# A nanobody against a YbjN domain-containing protein

Target, a YbjN domain-containing protein from the TACK group: MLSEDLVKKVKDILDGMNVRYEEGKVKDATFLISLWRTDKWDELEIDIVISPGNLVVLFSTLPVSSEGRENWLLNKNWDYNFAHFATDISGNVIVVSNIRGEDVSEELMRLSLASIIRAADDLKEAIEEESGNTIR

Starting nanobody, numbered sequentially along the chain: QVQLQESGGGLVQAGGSLRLSCAASAANLDNLYMGWYRQAPGKERAAAAAALGNGSTFAADSVKGRFTISRDNAKNTVYLQMNSLKPEDTAVYYCAARFYSNPGYSYWGQGTQVTVSS

The two are predicted to dock like this:
């Protein structure tokens, strides 16, 4: 599949889902930047990168350090079928989903986005419970 | 590897303006998505504006029309012009840079404080 065809397919899917995004390019890759309101996040950034190598990467970099929660993150990766926790080089937690371009479909995009949102919400809920923000 | 240096923060009265700068030590800005994030007291760090390699820009709804991002590839620098500042804009402002090929390669500056007094 030509890279331009893959970009169009991804954008058509997002448009059909009524997802707002901003588009830009960095070298040969297309970036789609979307902001989401979830149960736990007023504004969750999910980036979608479409590369010439027939790969679509969906990810969110969270403002949460991975330090001291590595085992929790690794164990939680059993909970998500279409995304996983990782870390960036700065130690931030990221949630990543990779889709081969030939496999892109509305159904798979929905599953990937839902998994990212679920993982991000679970992490924030865990942090809130650690801080004792809920008093009964 | 990549180091980001923010400057231009400070104390300003509501309605005023500031211009933030972020200089990157990276060799080639064309490979970088660069943006500004901010963290207000008691809040999570959130996106404010981004400049993409093709010259397109993005601004979050809360600052649209007031903040303008620009980049100077010759100087490996991005700027955030902040106009009509409000007390709600008080935050630590962070510059971030990301390589398009790997989401694990995200670099962050140390942050610069912006305080908007009423």
């Amino acid at each position: 599949m030509l890279s331009e065809d893959l970009v169009k397919k991804v954008k058509d899917i997002l448009d059909g889902m009524n997802v707002r995004y901003e588009e830009g390019k960095v070298k040969d890759a297309t970036f789609l930047i979307s902001l989401w309101r979830t149960d736990k996040w007023d504004e969750l950034e999910i980036d979608i990168v479409i590369s010439p190598g027939n790969l679509v990467v969906l990810f969110s970099t969270l403002p949460v350090s991975s330090e001291g929660r590595e085992n929790w993150l690794l164990n939680k990766n059993w909970d998500y079928n279409f995304a996983h926790f990782a870390t960036d080089i700065s130690g931030n937690v990221i949630v990543v989903s990779n889709i081969r371009g030939e496999d892109v479909s509305e159904e798979l995009m929905r599953l990937s986005l839902a998994s990212i949102i679920r993982a991000a919400d679970d992490l924030k809920e865990a942090i809130e419970e650690e801080s004792g923000n809920t008093i009964r | 590897q990549v180091q980001l240096q923010e400057s231009g923060g400070g104390l300003v009265q509501a309605g005023g303006s500031l211009r933030l700068s972020c200089a990157a030590s990276a060799a080639n800005l064309d490979n970088l998505y660069m943006g500004w994030y901010r963290q207000a007291p008691g809040k999570e760090r959130a996106a404010a504006a981004a400049a993409l390699g093709n010259g397109s820009t993005f601004a979050a709804d809360s600052v649209k029309g007031r903040f303008t991002i620009s980049r100077d590839n010759a100087k490996n620098t991005v700027y955030l012009q902040m106009n009509s500042l409000k007390p709600e804009d008080t935050a630590v402002y962070y510059c971030a840079a990301r390589f398009y090929s790997n989401p694990g390669y995200s670099y962050w500056g140390q942050g610069t404080q912006v305080t908007v007094s009423s």

Every structure and every effect described here is computed, and no experiment has yet checked any of them.

## CDR3 and CDR2 over the target's strands

Problem: The starting nanobody is the first current lead. Its Y100, in CDR3, packs against V26, K27, A29 and F31 of the target. A mutant carries the substitution Y to F at position 100, which keeps the ring but drops the hydroxyl. What happens to binding?

Solution: Predicted binding is essentially unchanged, and the current lead stays. F100 packs on the target's V26, F31 and V49, while the binder's L52 loses its contact with I33. The shared aromatic ring probably matters more here than the hydroxyl.

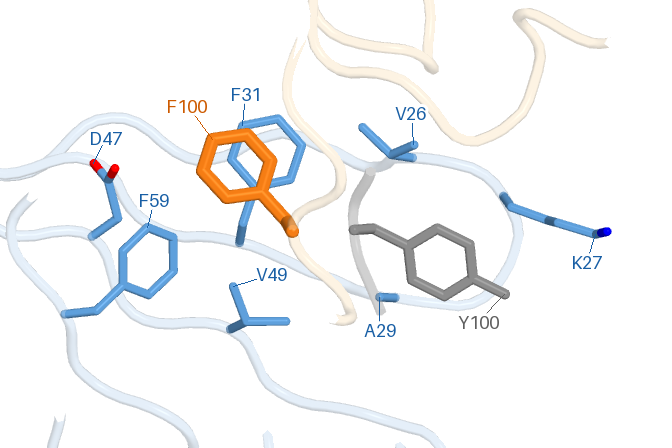
Y to F at position 100, with the old side chain in gray, the new one in orange and target residues including V26, K27, A29 and F31 in blue. The close-ups each come from a single predicted structure, whose polar contacts are dashed; the discussion ignores those that don't recur across predictions.

Problem: In CDR2, N54 packs on the target's G24 and K25 and shares a backbone-to-backbone hydrogen bond with K25. Nearby, F58 packs on E22 and L35. The next mutant combines N to S at position 54 with F to L at position 58. Does the pair matter?

Solution: The predicted effect is close to neutral, so nothing is carried forward. S54 keeps the backbone hydrogen bond but loses the packing, L58 reaches E22, I33 and L35, and the binder's R98 gains a hydrogen bond to T61. One plausible reading is that both substitutions preserve the general character of the side chain, polar at 54 and hydrophobic at 58.

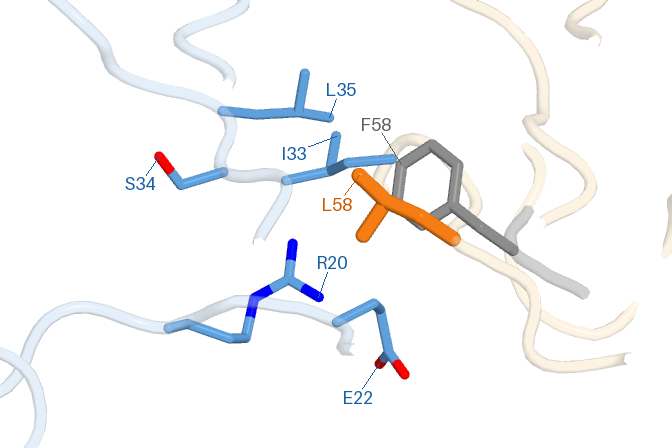
F to L at position 58, shown with target residues E22, I33 and L35.

Problem: Further along CDR3, G104 makes a backbone-to-backbone hydrogen bond with the target's I89. S106 packs on D88, and its backbone hydrogen-bonds to S90. What if both become large and hydrophobic, with G to F at position 104 and S to L at position 106?

Solution: This mutant is predicted to destabilize the complex severely, and the current lead stands. The model finds no placement it can trust, so there are no new contacts to read. Added bulk may be hard to fit here, though the pair doesn't show which substitution does the harm.

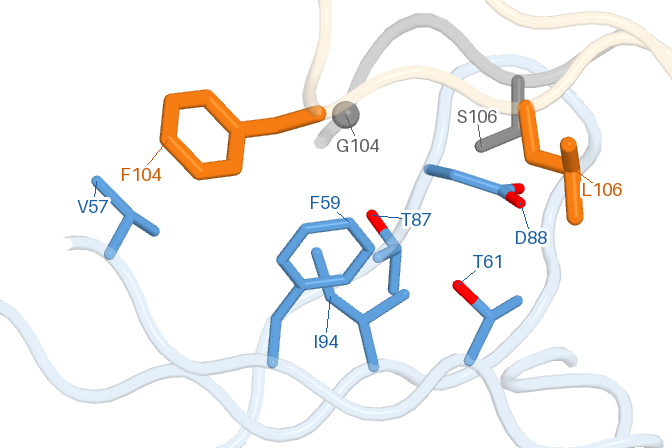
G to F at position 104 and S to L at position 106, laid onto the earlier design's pose near target residues F59, T61, D88 and I94.

## CDR1 and the far end of CDR3

Problem: Y33, in CDR1, packs on the target's F31 and I33 and hydrogen-bonds to E45. How much is lost with Y to N at position 33, a smaller polar side chain?

Solution: Very little, it seems: computed binding stays about level, and the current lead is kept. N33 still packs on F31 but no longer touches I33 or E45. Elsewhere, the backbone of the binder's A47 gains a hydrogen bond to E43, which may offset part of the loss.

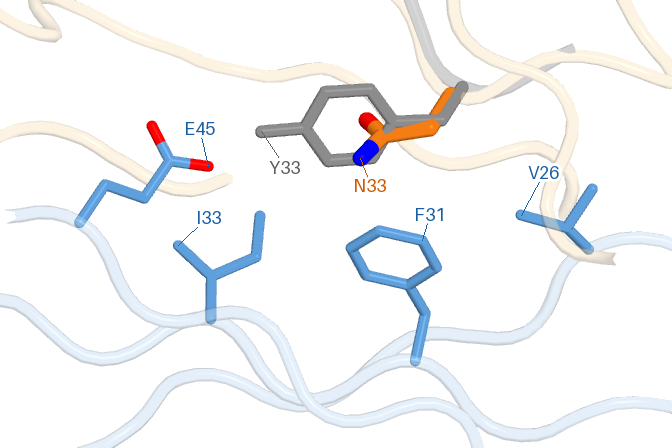
Y to N at position 33, shown with target residues F31, I33 and E45.

Problem: P103, in CDR3, packs on the target's F59 and I94. Can the longer, more flexible M replace it, in the substitution P to M at position 103?

Solution: Computed binding goes down, and the mutant is set aside. M103 only grazes I94, and the neighboring G104 loses its backbone hydrogen bond with I89. Perhaps the flexible side chain settles less well against this hydrophobic patch than the compact proline.

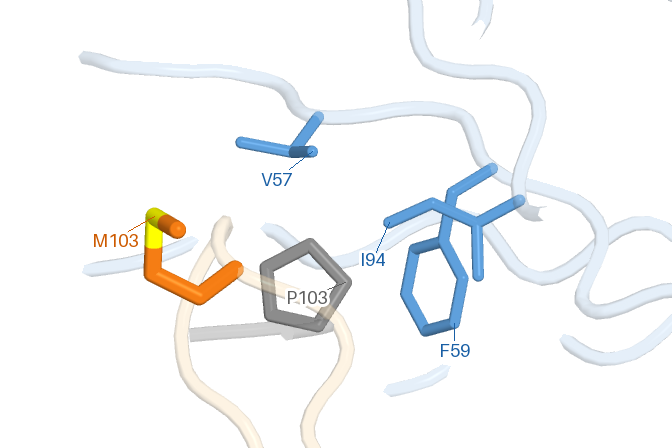
P to M at position 103, shown with target residues V57, F59 and I94.

Problem: S106 returns, this time alone. It packs on the target's D88, and its backbone hydrogen-bonds to S90. What does S to F at position 106 do?

Solution: Predicted binding is reduced, so the current lead remains. Yet F106 keeps both of those contacts and adds packing on T61, while the binder's L52 trades I33 for V26. The contacts don't explain the drop.

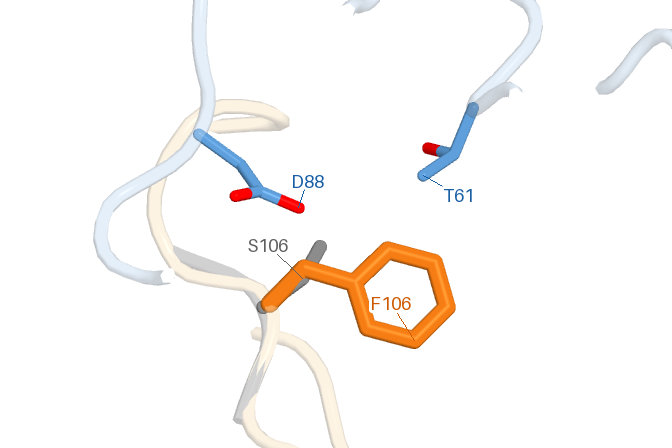
S to F at position 106, shown with target residues T61 and D88.

Problem: The same serine, with the same contacts to D88 and S90, can instead become an acid. How does S to D at position 106 fare?

Solution: The predicted effect is strongly negative, and the substitution isn't kept. No reliable pose emerges for the mutant. A likely contributor is charge, since D106 would bring a second negative group close to the target's D88.

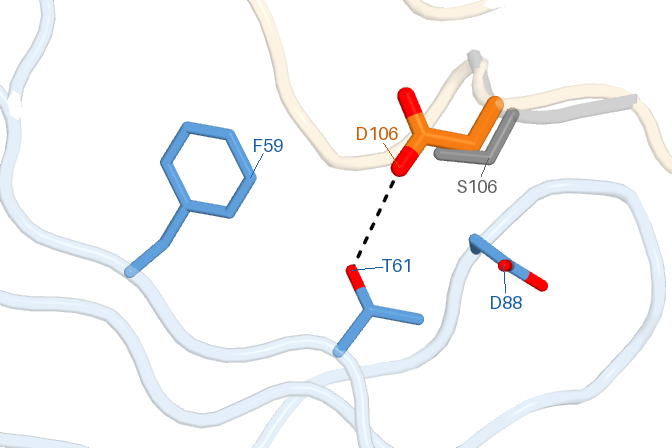
S to D at position 106, shown with target residues F59, T61 and D88.

## CDR1 and CDR2 near K25, V26 and K27

Problem: N31, in CDR1, lightly brushes the target's V26 and K27, while G53, in CDR2, shares a backbone-to-backbone hydrogen bond with K25. What follows from N to Y at position 31 together with G to P at position 53?

Solution: Predicted binding hardly moves, and the current lead is retained. Y31 now packs on K27, P53 packs on V26, and the binder's R98 gains a hydrogen bond to T61. Against that, the G53 hydrogen bond and the L52 contact with I33 disappear. Gains and losses may cancel, but the pair can't be split into separate effects.

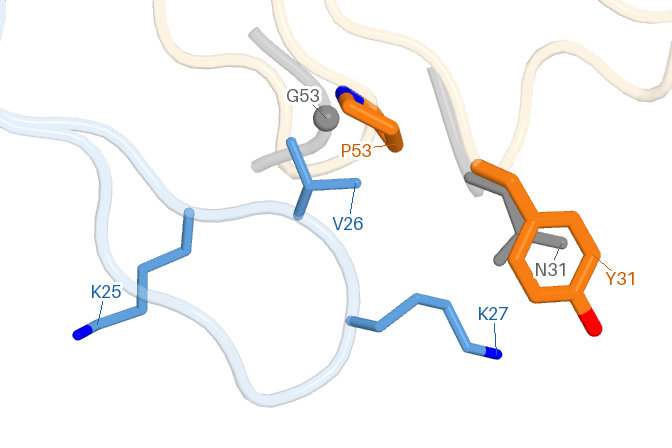
N to Y at position 31 and G to P at position 53, shown with target residues K25, V26 and K27.

Problem: L32, also in CDR1, makes only slight contact with the target's V26. Does L to Y at position 32 change anything?

Solution: Yes, it is predicted to stabilize the complex, and this mutant becomes the current lead. Y32 itself touches V26 as lightly as before. Around it, L52 gains packing on V26, while Y100 gives up A29 and F31. These contacts don't account for the gain.

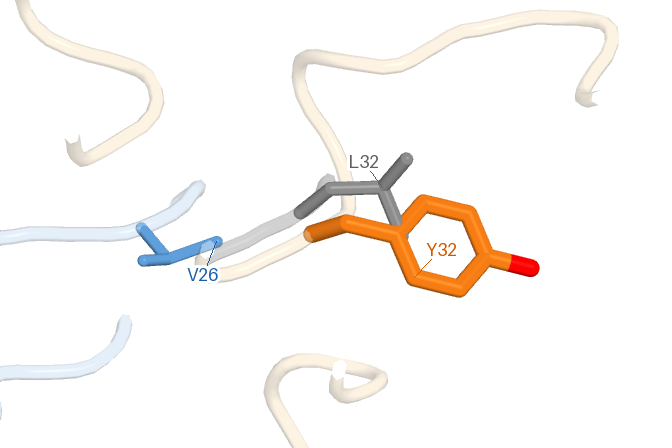
L to Y at position 32, shown with target residue V26.

## The three loops together

Problem: In the new lead, Y100 packs on the target's V26 and K27, and P103 packs on V57 and F59. What happens when both shrink, through Y to V at position 100 and P to S at position 103?

Solution: Computed binding falls steeply, and the lead with Y32 stays in place. The model offers no dependable pose. Losing an aromatic ring and a hydrophobic contact together probably weakens CDR3's grip, although neither substitution can be blamed alone.

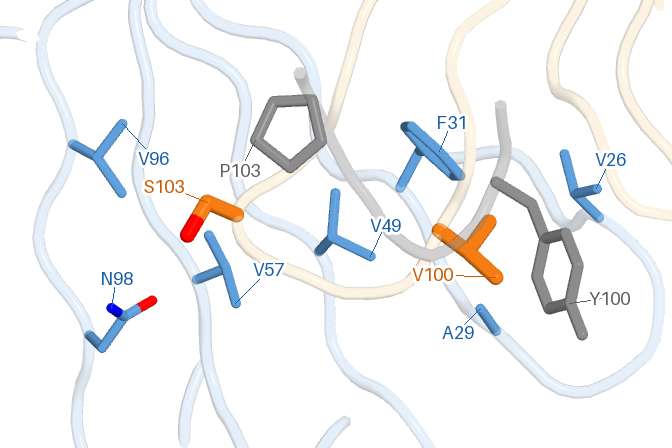
Y to V at position 100 and P to S at position 103, shown with target residues V26, F31, V57 and V96.

Problem: N54 now packs only on the target's K25. The substitution N to D at position 54 gives it a negative charge. Is that useful?

Solution: Predicted binding is improved, and D54 is carried forward. It packs on G24 and K25, shares a backbone-to-backbone hydrogen bond with K25, and adds a side-chain hydrogen bond to K25's backbone. The acid's charge may also suit the positive lysine.

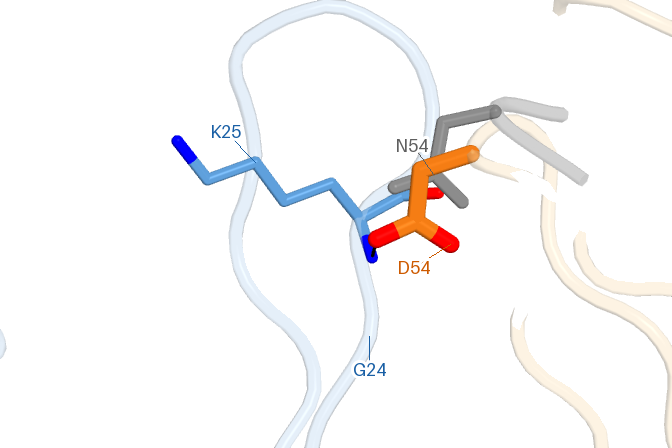
N to D at position 54, shown with target residues G24 and K25.

Problem: Y33 still packs on the target's F31 and I33 and hydrogen-bonds to E45. How does Y to R at position 33 compare?

Solution: The two come out about even, so the current lead keeps Y33. R33 holds the packing on F31 and I33 and forms salt bridges with E45 and D47. The new charge pairs suit these acids, but the binder's R98 already pairs with them, which may limit the benefit.

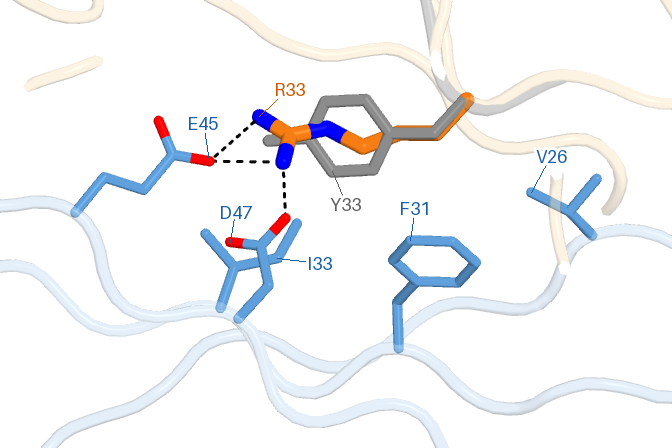
Y to R at position 33, shown with target residues F31, I33, E45 and D47.

Problem: From that same Y33, with the same contacts, what does the small hydrophobic V do, as Y to V at position 33?

Solution: Again the predicted effect is near zero, and the lead is not replaced. V33 packs on F31 alone, while P103 gains a contact with I94. The position seems tolerant, perhaps because its neighbors carry more of the binding.

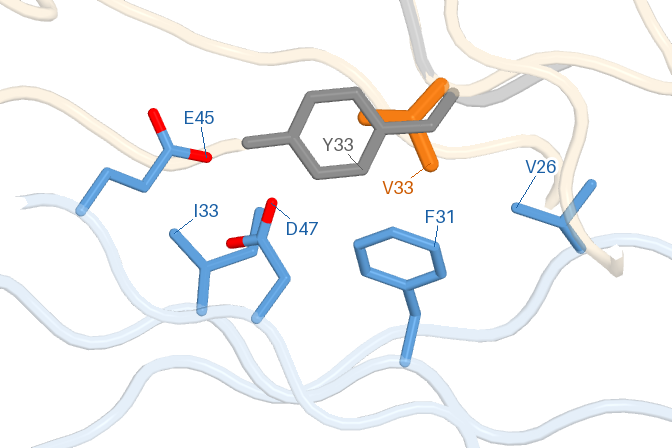
Y to V at position 33, shown with target residues F31, I33, E45 and D47.

Problem: L52, in CDR2, packs on the target's G24, K25, V26, F31 and I33. Can an aromatic ring do better there, with L to F at position 52?

Solution: Computed binding goes up, and F52 joins the current lead. It packs on E23, G24, F31 and I33, and the binder's E44 gains a side-chain hydrogen bond to D42's backbone. The larger aromatic surface probably suits the hydrophobic F31 and I33.

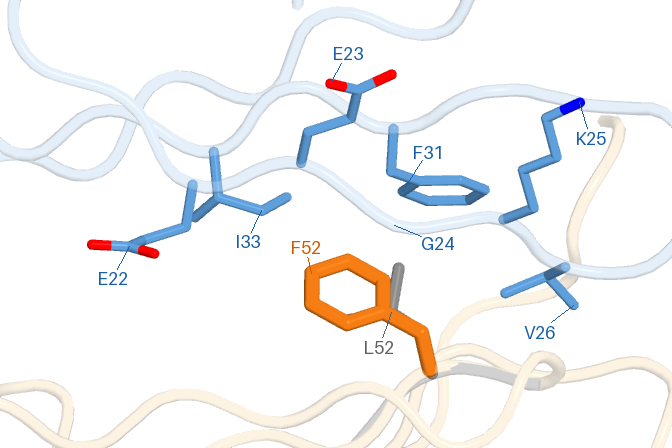
L to F at position 52, shown with target residues E23, G24, F31 and I33.

Problem: In this lead, Y33 packs on the target's F31 and I33, while R98, in CDR3, forms salt bridges with E45 and D47 and packs on F59. What if Y to R at position 33 comes together with R to F at position 98?

Solution: The pair is predicted to stabilize the complex, and it is carried forward. R33 keeps its packing and now makes the salt bridges with E45 and D47. F98 packs on F59, and P103 gains V96. Perhaps R33 takes over the charge pairing, freeing position 98 for an aromatic side chain, but R98 to F is never tested alone.

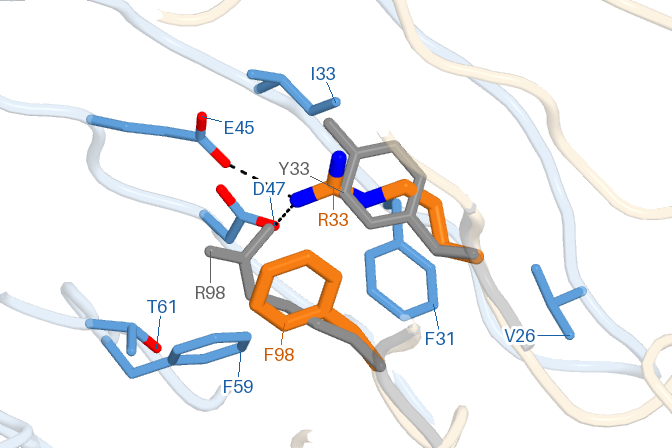
Y to R at position 33 and R to F at position 98, shown with target residues F31, I33, E45, D47 and F59.

This last mutant is the best design overall, with predicted binding far better than the start's. It carries Y32, R33, F52, D54 and F98.

Final design: QVQLQESGGGLVQAGGSLRLSCAASAANLDNYRMGWYRQAPGKERAAAAAAFGDGSTFAADSVKGRFTISRDNAKNTVYLQMNSLKPEDTAVYYCAAFFYSNPGYSYWGQGTQVTVSS

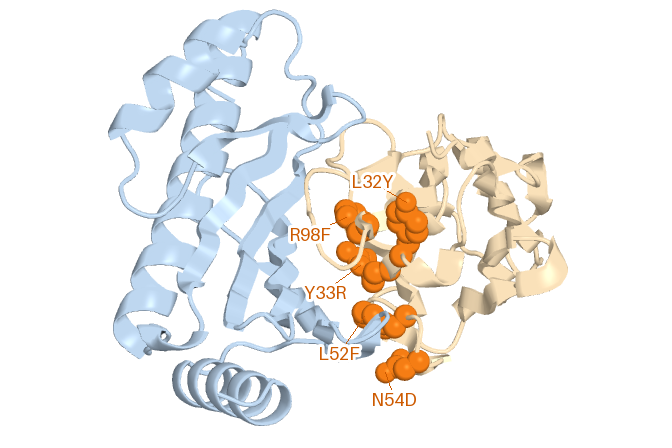
The whole final complex, with the target in pale blue, the binder in pale orange and the side chains that differ from the start as orange spheres.

## What this target wants from a binder

The predictions favor a hydrophobic center with charges matched around it. F52 covers the target's F31 and I33, Y100 lies over V26, K27 and A29, and P103 and F98 meet F59. An aromatic side chain is the safest choice at 100, and proline is the best residue seen at 103, where M does worse alone and S fails alongside a second substitution.

Around that center, the target's acids E45 and D47 call for a positive partner. R33 fills that role in the final design, though position 33 accepts Y, N, V or R with little change when altered alone. At 54, an acid beside K25 is favored. In the framework, E44 pairs with K124 and D61 with R20; neither is varied here.

The stretch from 104 to 106 calls for restraint. Small S106 is the best residue tried at its position: F weakens predicted binding, and D, close to the target's D88, is far worse. Large side chains at 104 and 106 together also fail, so keeping G104 is prudent but not separately proven. Y32 helps for reasons the contacts leave open.